# Walking a nanobody across the sigma-70 region 2 domain-containing protein of unclassified Mesorhizobium

Target, which may be one domain of the full protein, numbered from 1: MPFKDKDLLPGQCGDEHLLGALRIMARQYRGGSAKSAEKLVELTLETAIEEYGRRPADMSLFRWLRAIMQRHLN
Starting nanobody, numbered straight along the chain from 1, not by an antibody scheme: QVQLQESGGGLVQPGGSLRLSCAASGSTSNIFVMGWYRQAPGKQRELVAAIFLSFHIKYADSVKGRFTISRDNAKNTVYLQMNSLKPEDTAVYYCTAAIPRGPGSYWGQGTQVTVSS

Folding the sequences together gives this model.
Amino acid sequence: MPFKDKDLLPGQCGDEHLLGALRIMARQYRGGSAKSAEKLVELTLETAIEEYGRRPADMSLFRWLRAIMQRHLN
Amino acid sequence: QVQLQESGGGLVQPGGSLRLSCAASGSTSNIFVMGWYRQAPGKQRELVAAIFLSFHIKYADSVKGRFTISRDNAKNTVYLQMNSLKPEDTAVYYCTAAIPRGPGSYWGQGTQVTVSS
């Protein structure tokens, strides 16, 4: 299922769908290392908790989380 | 718009327990994070605990093993069970929440927790 930024709503598309999308993305970035990908997801969610008060108004939840994950790539 | 109302604060002896509650009202169907911050006199506000959606919980290191955050999505309410309280836990505790539409977060007015002999 393709993700649409404005269609990803917590509790509607399910928290599991968002978590699944983050896991898929992390695995693509981390080249088949499941442990490294799960750590990347964890870092993303930890940073999201620290920064949600500063999320830009014009950025959907998914796009914002993607940007955070990208910041954790070396 | 989201309004947050905290309750459950008070005075307690060291080693005691308190349970804080925060009820969210208004446009609450899409709250993606709820949590608690605290601020002691003369100190900066710090994260205590938060739940991101329904699956990721973060605690400050200073409260791990003593505090438990939980959320009742049907009531749009978050709870903070505080056990083994120490004088260092004395602070005003603030509930926070965020929704996908728009930036920033919403804050309650705070509830005082005082841990003293």

Every structure and binding effect described here comes from computation; none has been measured.

Round 1. The change is Ser54Leu, in the binder's CDR2. Relative to the baseline, which here is the starting nanobody, it is predicted to disfavor complex formation with the target. In the baseline, Ser54 hydrogen-bonds to the target's Asp15 through both its side chain and its backbone. The model gives no reliable placement for Leu54, so its new contacts can't be read. A likely reason is polarity: leucine's side chain cannot hydrogen-bond to an acidic residue. The baseline stays as it was.

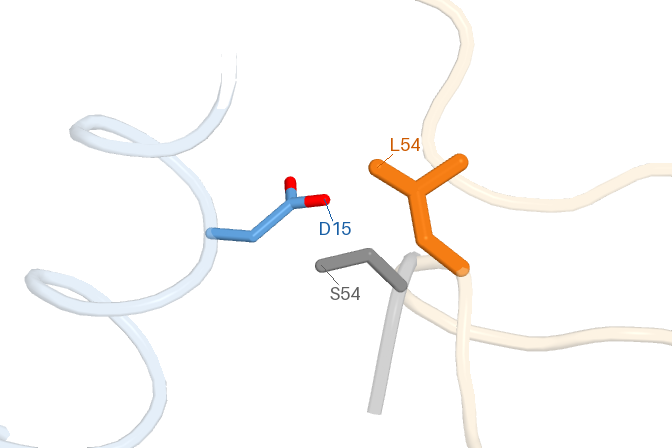
Close-up of Ser54Leu near the target's Asp15, with the old side chain in gray, the new one in orange and the target in blue. These views use one predicted model apiece and draw its polar contacts as dashes; some don't hold up in repeat predictions, and the text doesn't count them.

Round 2. The change is Pro103Gly, in CDR3. Benchmarked against the baseline, the variant ranks higher for predicted binding. Pro103 packs against the target's Ala57, whereas Gly103 only grazes Arg55, Pro56 and Ala57. The gains appear nearby: the binder's Pro100 now packs on the target's Leu61, and Gly104 forms a backbone-to-backbone hydrogen bond with Arg55. Phe32 gives up its contact with Tyr52. Perhaps the small, flexible glycine lets the loop settle more closely. Pro103Gly is carried forward into the new baseline.

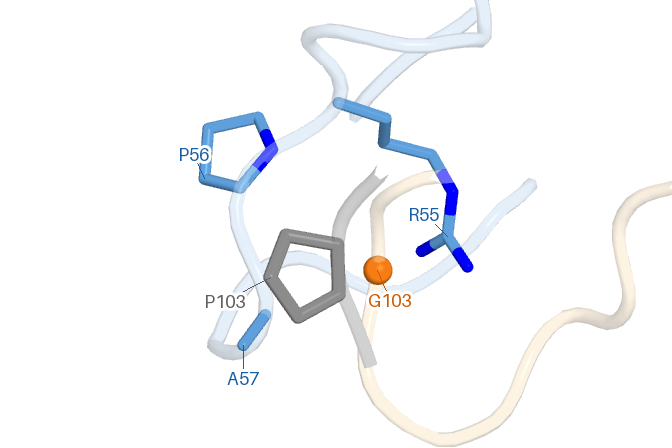
Close-up of Pro103Gly beside the target's Arg55, Pro56 and Ala57.

Round 3. Four changes arrive together: Val33Ile in CDR1, Phe52Val in CDR2, and Ala98Leu and Pro100Ile in CDR3. The complex between the target and this variant is predicted to bind far less tightly than the baseline. Some contacts grow: Ile33 adds Ala48 and Ile49 to Tyr52, and Leu98 reaches Tyr52, Arg55, Leu61 and Trp64. Others shrink. Phe52 packs on Leu45, Ala48, Ile49, Trp64 and Leu65, but Val52 keeps only Ile49. The backbone hydrogen bonds from positions 99 and 100 to Arg55 disappear, and the whole pose shifts. The added bulk may push the binder out of place, though the round cannot say which change matters most. The baseline is unchanged.

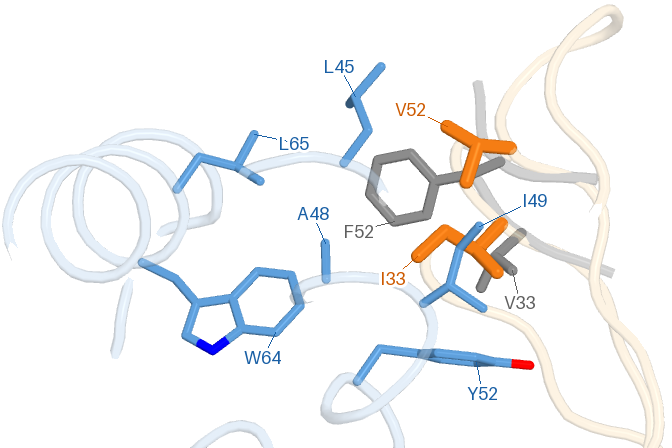
Close-up of Phe52Val and Val33Ile, with the target's Leu45, Ala48, Ile49, Tyr52, Trp64 and Leu65.

Round 4. Two neighbors in CDR2 change, Leu53His and Ser54Lys. Variant versus baseline on predicted binding: a large advantage to the baseline. Before the changes, Leu53 packs on the target's Asp15 and Leu18, and the Ser54 side chain hydrogen-bonds to Asp15. The variant has no dependable pose, so the contacts don't explain the drop. One might expect lysine's positive charge to suit Asp15, but any such benefit does not rescue the pair. The more polar histidine may be a poor substitute for leucine beside Leu18. The baseline stays.

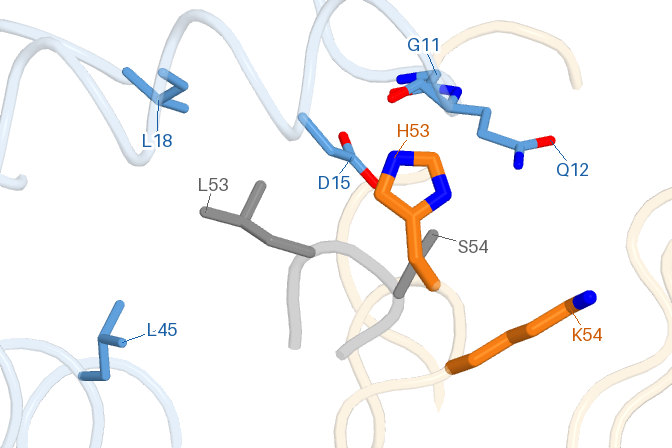
Close-up of Leu53His and Ser54Lys, with the variant laid onto the earlier design's pose near the target's Gly11, Gln12, Asp15, Leu18 and Leu45.

Round 5. Consider Phe32Asp in CDR1, Phe55Tyr in CDR2, and Thr96Ile and Pro100Val in CDR3. Relative to the baseline, the predicted affinity of this binder for the target is greatly lowered. In the baseline, Phe32 packs on the target's Leu61, Phe55 packs on Asp15, and the Thr96 side chain hydrogen-bonds to Tyr52. Pro100 packs on Leu61 and makes a backbone hydrogen bond to Arg55. No trustworthy pose shows what replaces these. Aspartate's charge probably sits badly beside greasy Leu61, but the four effects cannot be separated. None is kept.

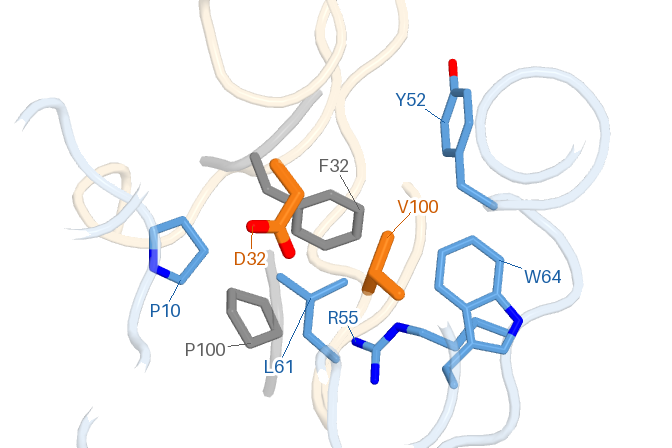
Close-up of Pro100Val and Phe32Asp, with the variant laid onto the earlier design's pose near the target's Pro10, Tyr52, Arg55, Leu61 and Trp64.

Round 6. Two CDR2 phenylalanines change, Phe52Ile and Phe55Val. As a result, predicted affinity increases. Ile52 still packs on the target's Leu45, Ala48 and Ile49 while leaving Trp64 and Leu65. Val55 moves from Asp15 to Leu19. Around them, the binder's Ala50 gains Ile49 and Leu53 gains Leu19. The smaller side chains may fit this greasy helical surface with less crowding, though the credit belongs to the pair. Both changes join the baseline.

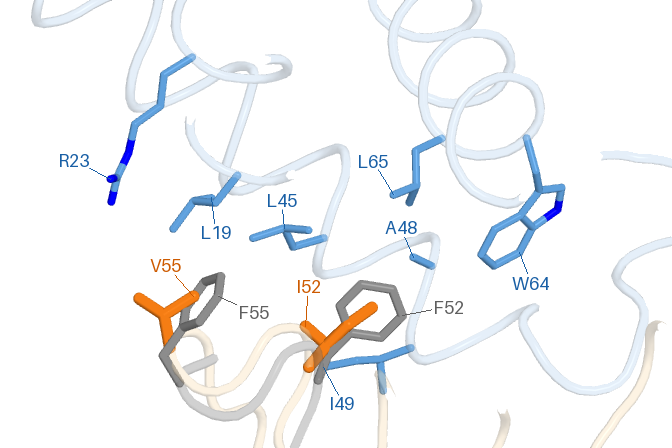
Close-up of Phe52Ile and Phe55Val, with the target's Leu19, Arg23, Leu45, Ala48, Ile49, Trp64 and Leu65.

Round 7. Four changes come at once: His56Phe and Ile57Thr in CDR2, and Ile99Thr and Pro100Ser in CDR3. Relative to the baseline, the set is predicted to favor complex formation with the target. His56 packs on the target's Glu42, Leu45 and Glu46 and hydrogen-bonds to Glu46. Phe56 loses that bond, keeps the packing and adds Ile49. Position 57 scarcely meets the target either way. Thr99 and Ser100 keep their backbone hydrogen bonds to Arg55, and Ser100 still packs on Leu61. A few contacts by Ile52, Val55 and Lys58 are lost. Phenylalanine's extra hydrophobic contact is a plausible contributor, but not an isolated one. All four changes are carried forward.

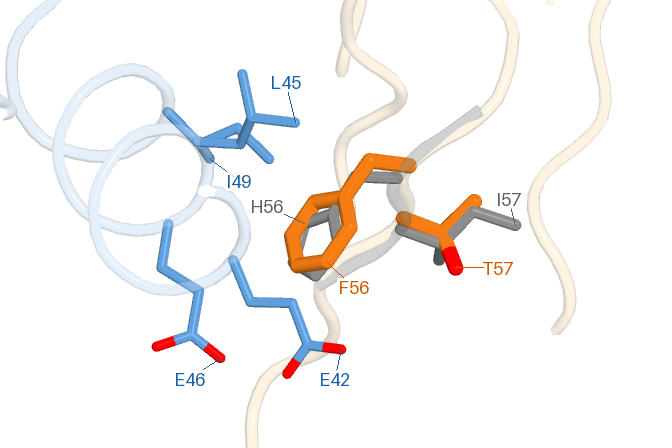
Close-up of His56Phe and Ile57Thr, with the target's Glu42, Leu45, Glu46 and Ile49.

Round 8. The change is Ala98Glu, in CDR3. Benchmarked against the baseline, the variant ranks far lower for predicted binding. Ala98 is a small residue packed on the target's Tyr52. The model cannot place Glu98 with confidence, so the old contact is known but the new arrangement is not. A larger, charged side chain probably suits this spot against an aromatic ring poorly. The baseline holds.

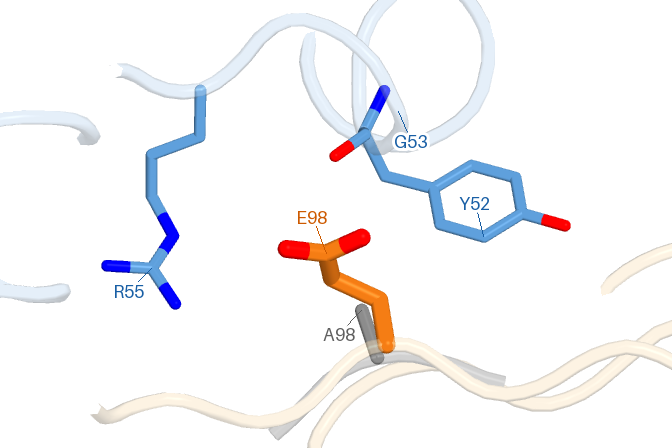
Close-up of Ala98Glu near the target's Tyr52, Gly53 and Arg55.

Round 9. The changes are Asn30Ser in CDR1, Ile52Leu in CDR2, and Ser100Pro and Gly102Arg in CDR3. The complex between the target and this variant is predicted to bind much less tightly than the baseline. Asn30 only brushes Pro10, and Ser30 loses even that. Leu52 holds Ile49 but swaps Leu45 for Ala48. Pro100 still packs on Leu61, now with a backbone-to-backbone hydrogen bond there in place of the one to Arg55. Arg102 also loses its backbone bond to Arg55 and packs on Asp58 and Met59. The pose shifts, and Ser54 loses its hydrogen bond to Asp15. Replacing tiny Gly102 with bulky arginine may drive the shift, but the round does not prove it. The baseline is unchanged.

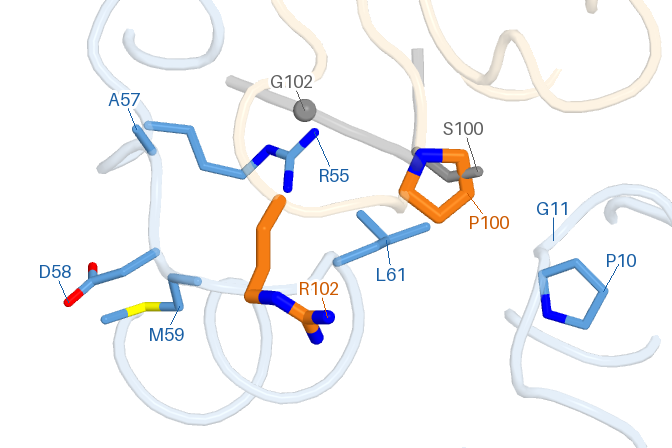
Close-up of Ser100Pro and Gly102Arg, with the target's Pro10, Gly11, Arg55, Ala57, Asp58, Met59 and Leu61.

Round 10. The pair is Leu53Arg in CDR2 and Gly104Asp in CDR3. Variant versus baseline on predicted binding: the baseline has a large advantage. Leu53 packs on the target's Asp15, Leu18 and Leu19. Arg53 forms a salt bridge with Asp15 but drops both leucines. Asp104 loses the backbone-to-backbone hydrogen bond that Gly104 makes with Arg55. The new charge pairing apparently does not repay these combined losses. Neither change is kept.

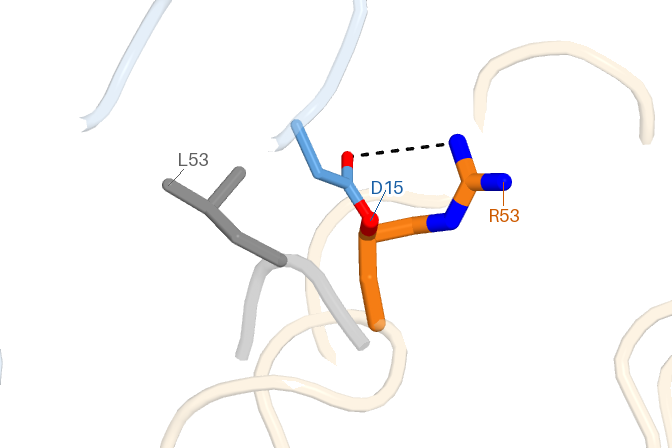
Close-up of Leu53Arg at the target's Asp15, with the old binder laid onto the new pose.

Round 11. Consider Ser105Arg, at the end of CDR3. Relative to the baseline, the binder's predicted affinity for the target is lowered. Ser105 packs on the target's Tyr52, and Arg105 packs on both Tyr52 and Gly53. The local gain comes with losses elsewhere: Leu47, a framework residue, leaves Ile49, and Gly104 loses its backbone bond with Arg55. Arginine's size may disturb these neighbors. The baseline stays.

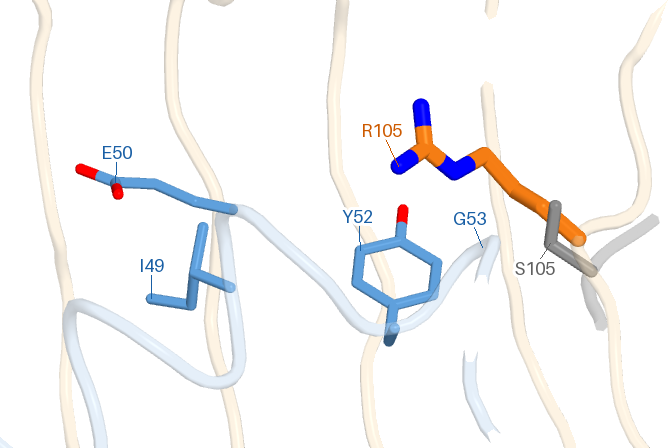
Close-up of Ser105Arg, with the target's Ile49, Glu50, Tyr52 and Gly53.

Round 12. The changes are Leu53Ile in CDR2 and Thr99Tyr in CDR3. As a result, predicted affinity decreases sharply. Ile53 keeps Asp15 and Leu19, loses Leu18 and gains Leu45. Tyr99 preserves the backbone hydrogen bond to Arg55. Other binder residues even pick up contacts, including a backbone hydrogen bond from Ser54 to Asp15. The contacts therefore don't explain so large a drop, and the pair leaves the blame unassigned. The baseline is unchanged.

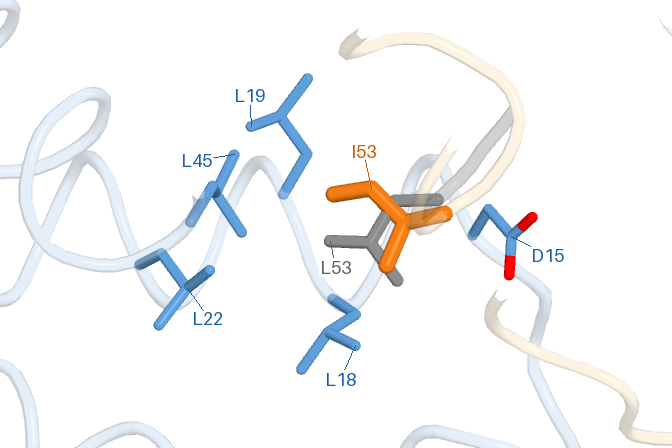
Close-up of Leu53Ile, with the target's Asp15, Leu18, Leu19, Leu22 and Leu45.

Round 13. Two CDR2 changes, Phe56Lys and Lys58Arg, are made together. Relative to the baseline, they are predicted to disfavor complex formation with the target. Lys56 forms salt bridges with Glu42 and Glu46 and packs on Leu45 and Glu46, but loses Ile49. Arg58 behaves like Lys58, packing on Ile49 and pairing with Glu50. The likelier weak point is position 56, where charge pairing may not make up for phenylalanine's hydrophobic contact. Neither change is retained.

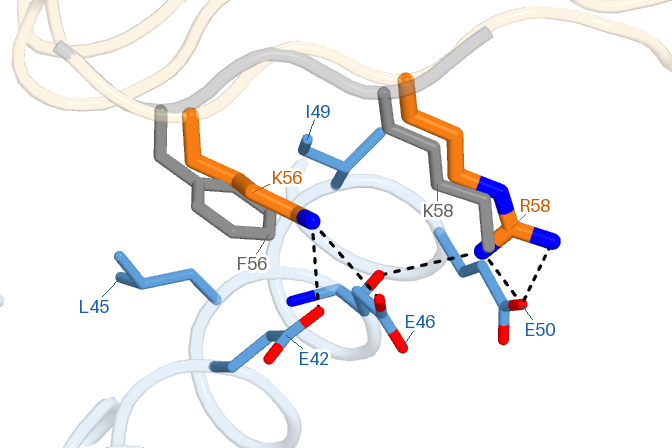
Close-up of Phe56Lys and Lys58Arg, with the target's Glu42, Leu45, Glu46, Ile49 and Glu50.

Round 14. The changes are Ala50Gly and Phe56Tyr, both in CDR2. Benchmarked against the baseline, the variant ranks far lower for predicted binding. Ala50 packs on the target's Ile49, which Gly50 scarcely reaches. Tyr56 gains hydrogen bonds to Arg23 and Glu38 and packs on Leu19 and Leu45, but leaves Glu42, Glu46 and Ile49. Both changes thus weaken contact with Ile49, which may matter more than the new polar bonds. The baseline stays.

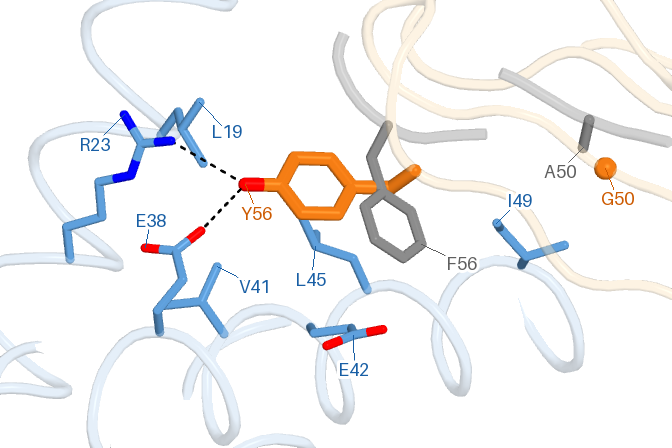
Close-up of Phe56Tyr and Ala50Gly, with the target's Leu19, Arg23, Glu38, Val41, Glu42, Leu45 and Ile49.

Round 15. The changes are Leu53Val and Ser54Asn, side by side in CDR2. The complex between the target and this variant is predicted to bind far less tightly than the baseline. Val53 keeps Asp15 but loses Leu18 and Leu19, as might be expected of a shorter side chain. Asn54 is polar, yet it loses serine's hydrogen bond and only skims Asp15. Val55 gains contacts with Asp15 and Leu19, without rescuing the prediction. The baseline is unchanged.

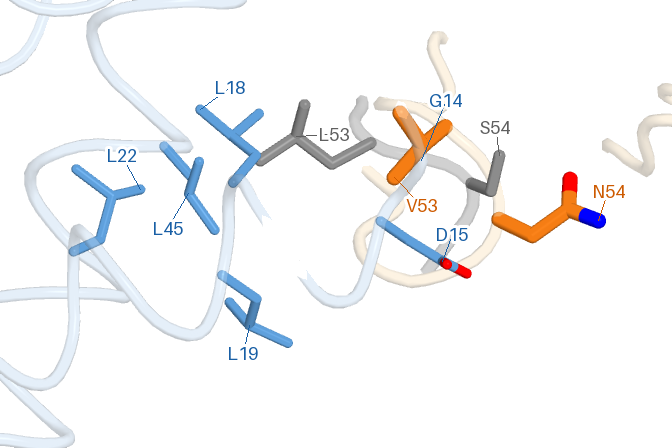
Close-up of Leu53Val and Ser54Asn, with the target's Gly14, Asp15, Leu18, Leu19, Leu22 and Leu45.

Round 16. The change is Thr96Leu, in CDR3. Variant versus baseline on predicted binding: a large advantage to the baseline. The Thr96 side chain hydrogen-bonds to the target's Tyr52; Leu96 packs on Tyr52 but cannot make that bond. The binder's Tyr37 gains a hydrogen bond to the same residue. Meanwhile Val33 leaves Tyr52, Leu47 leaves Ile49, and Gly102 loses its backbone bond to Arg55. Loss of threonine's polar group is a reasonable explanation. The baseline stays.

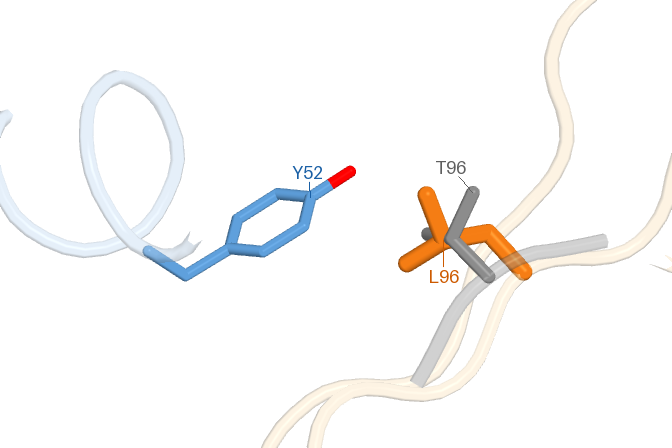
Close-up of Thr96Leu at the target's Tyr52.

Round 17. Consider Ala50Ser and Val55Ile in CDR2, with Ser100Val and Gly104Gln in CDR3. Relative to the baseline, the predicted affinity of this binder for the target is greatly lowered. In the baseline, Ala50 packs on Ile49, Val55 lightly touches Leu19, Ser100 packs on Leu61 and makes a backbone hydrogen bond to Arg55, and Gly104 shares a backbone-to-backbone bond with Arg55. The variant yields no dependable pose, so its contacts cannot show which change does the harm. None is kept.

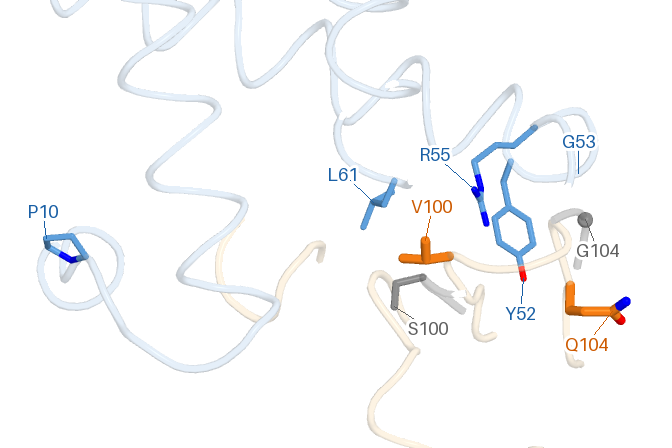
Close-up of Ser100Val and Gly104Gln, with the target's Pro10, Tyr52, Gly53, Arg55 and Leu61.

Round 18. The change is Gly103Leu, in CDR3. As a result, predicted affinity decreases. Leu103 packs on the target's Ala57, where Gly103 only grazes Arg55, Pro56 and Ala57. However, Gly104 loses its backbone bond with Arg55, and Leu53 loses Leu18. As with proline at this position, more direct contact does not mean a better prediction; side-chain bulk may hinder the loop. The baseline is unchanged.

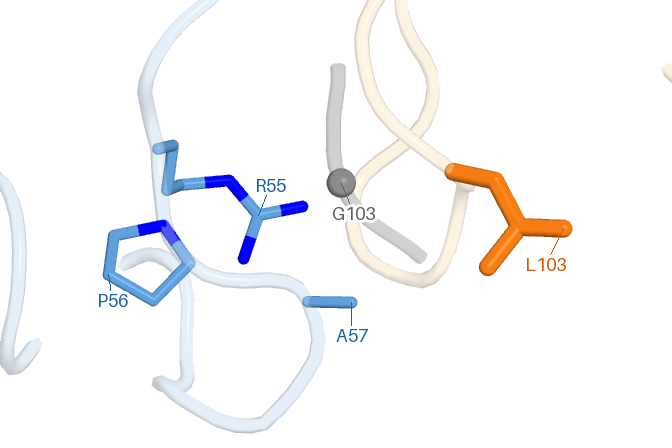
Close-up of Gly103Leu, with the target's Arg55, Pro56 and Ala57.

The best design is therefore the baseline set in round 7, predicted to bind far better than the starting nanobody. It carries Phe52Ile, Phe55Val, His56Phe, Ile57Thr, Ile99Thr, Pro100Ser and Pro103Gly.

Final nanobody: QVQLQESGGGLVQPGGSLRLSCAASGSTSNIFVMGWYRQAPGKQRELVAAIILSVFTKYADSVKGRFTISRDNAKNTVYLQMNSLKPEDTAVYYCTAATSRGGGSYWGQGTQVTVSS

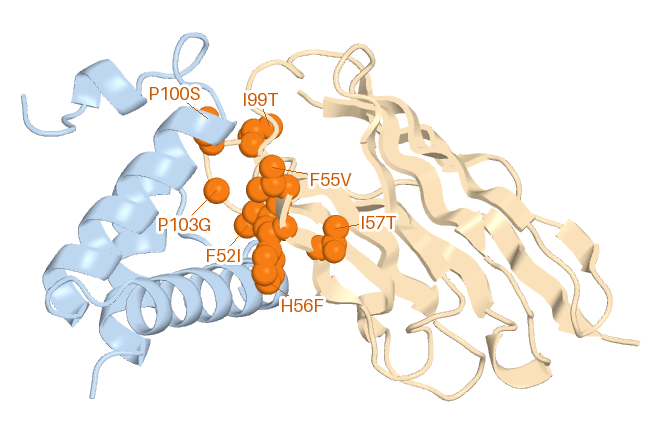
The whole final complex, with the target in pale blue, the binder in pale orange and the side chains that differ from the start as orange spheres.

What this target wants from a binder

The predictions favor a CDR2 that lays hydrophobic side chains along the target's helices. Ile52 meets Leu45 and Ile49, Leu53 meets Leu18 and Leu19, and Phe56 spans Leu45 and Ile49. At position 53, histidine, arginine, isoleucine and valine all appear in losing variants, but always with a second change, so the preference for leucine is strong rather than proven. Lysine and tyrosine at position 56 carry the same caveat. Ala50 is best left alone on similar evidence.

Polar groups are favored at particular points. Ser54 reaches Asp15, and leucine there is unfavorable even alone. Thr96 reaches Tyr52, and leucine alone brings a large predicted loss. Lys58 pairs with Glu50; arginine keeps that pairing, though its own effect is not isolated.

In CDR3, the predictions favor small residues near Tyr52 and a loop whose backbone can reach Arg55. Ala98 and Ser105 fare worse when replaced singly by glutamate and arginine. Gly103 is favored over both proline and leucine in single changes. Gly102 and Gly104 also look worth keeping, though their replacements were tested only in groups. Thr99 and Ser100 meet Arg55 through their backbones, so their side chains may have some freedom, but not unlimited freedom.

The main things to avoid are bulk in the tight CDR3 positions, charge or polarity that displaces hydrophobic contact, and counting a new contact as a gain before checking what the rest of the interface gives up.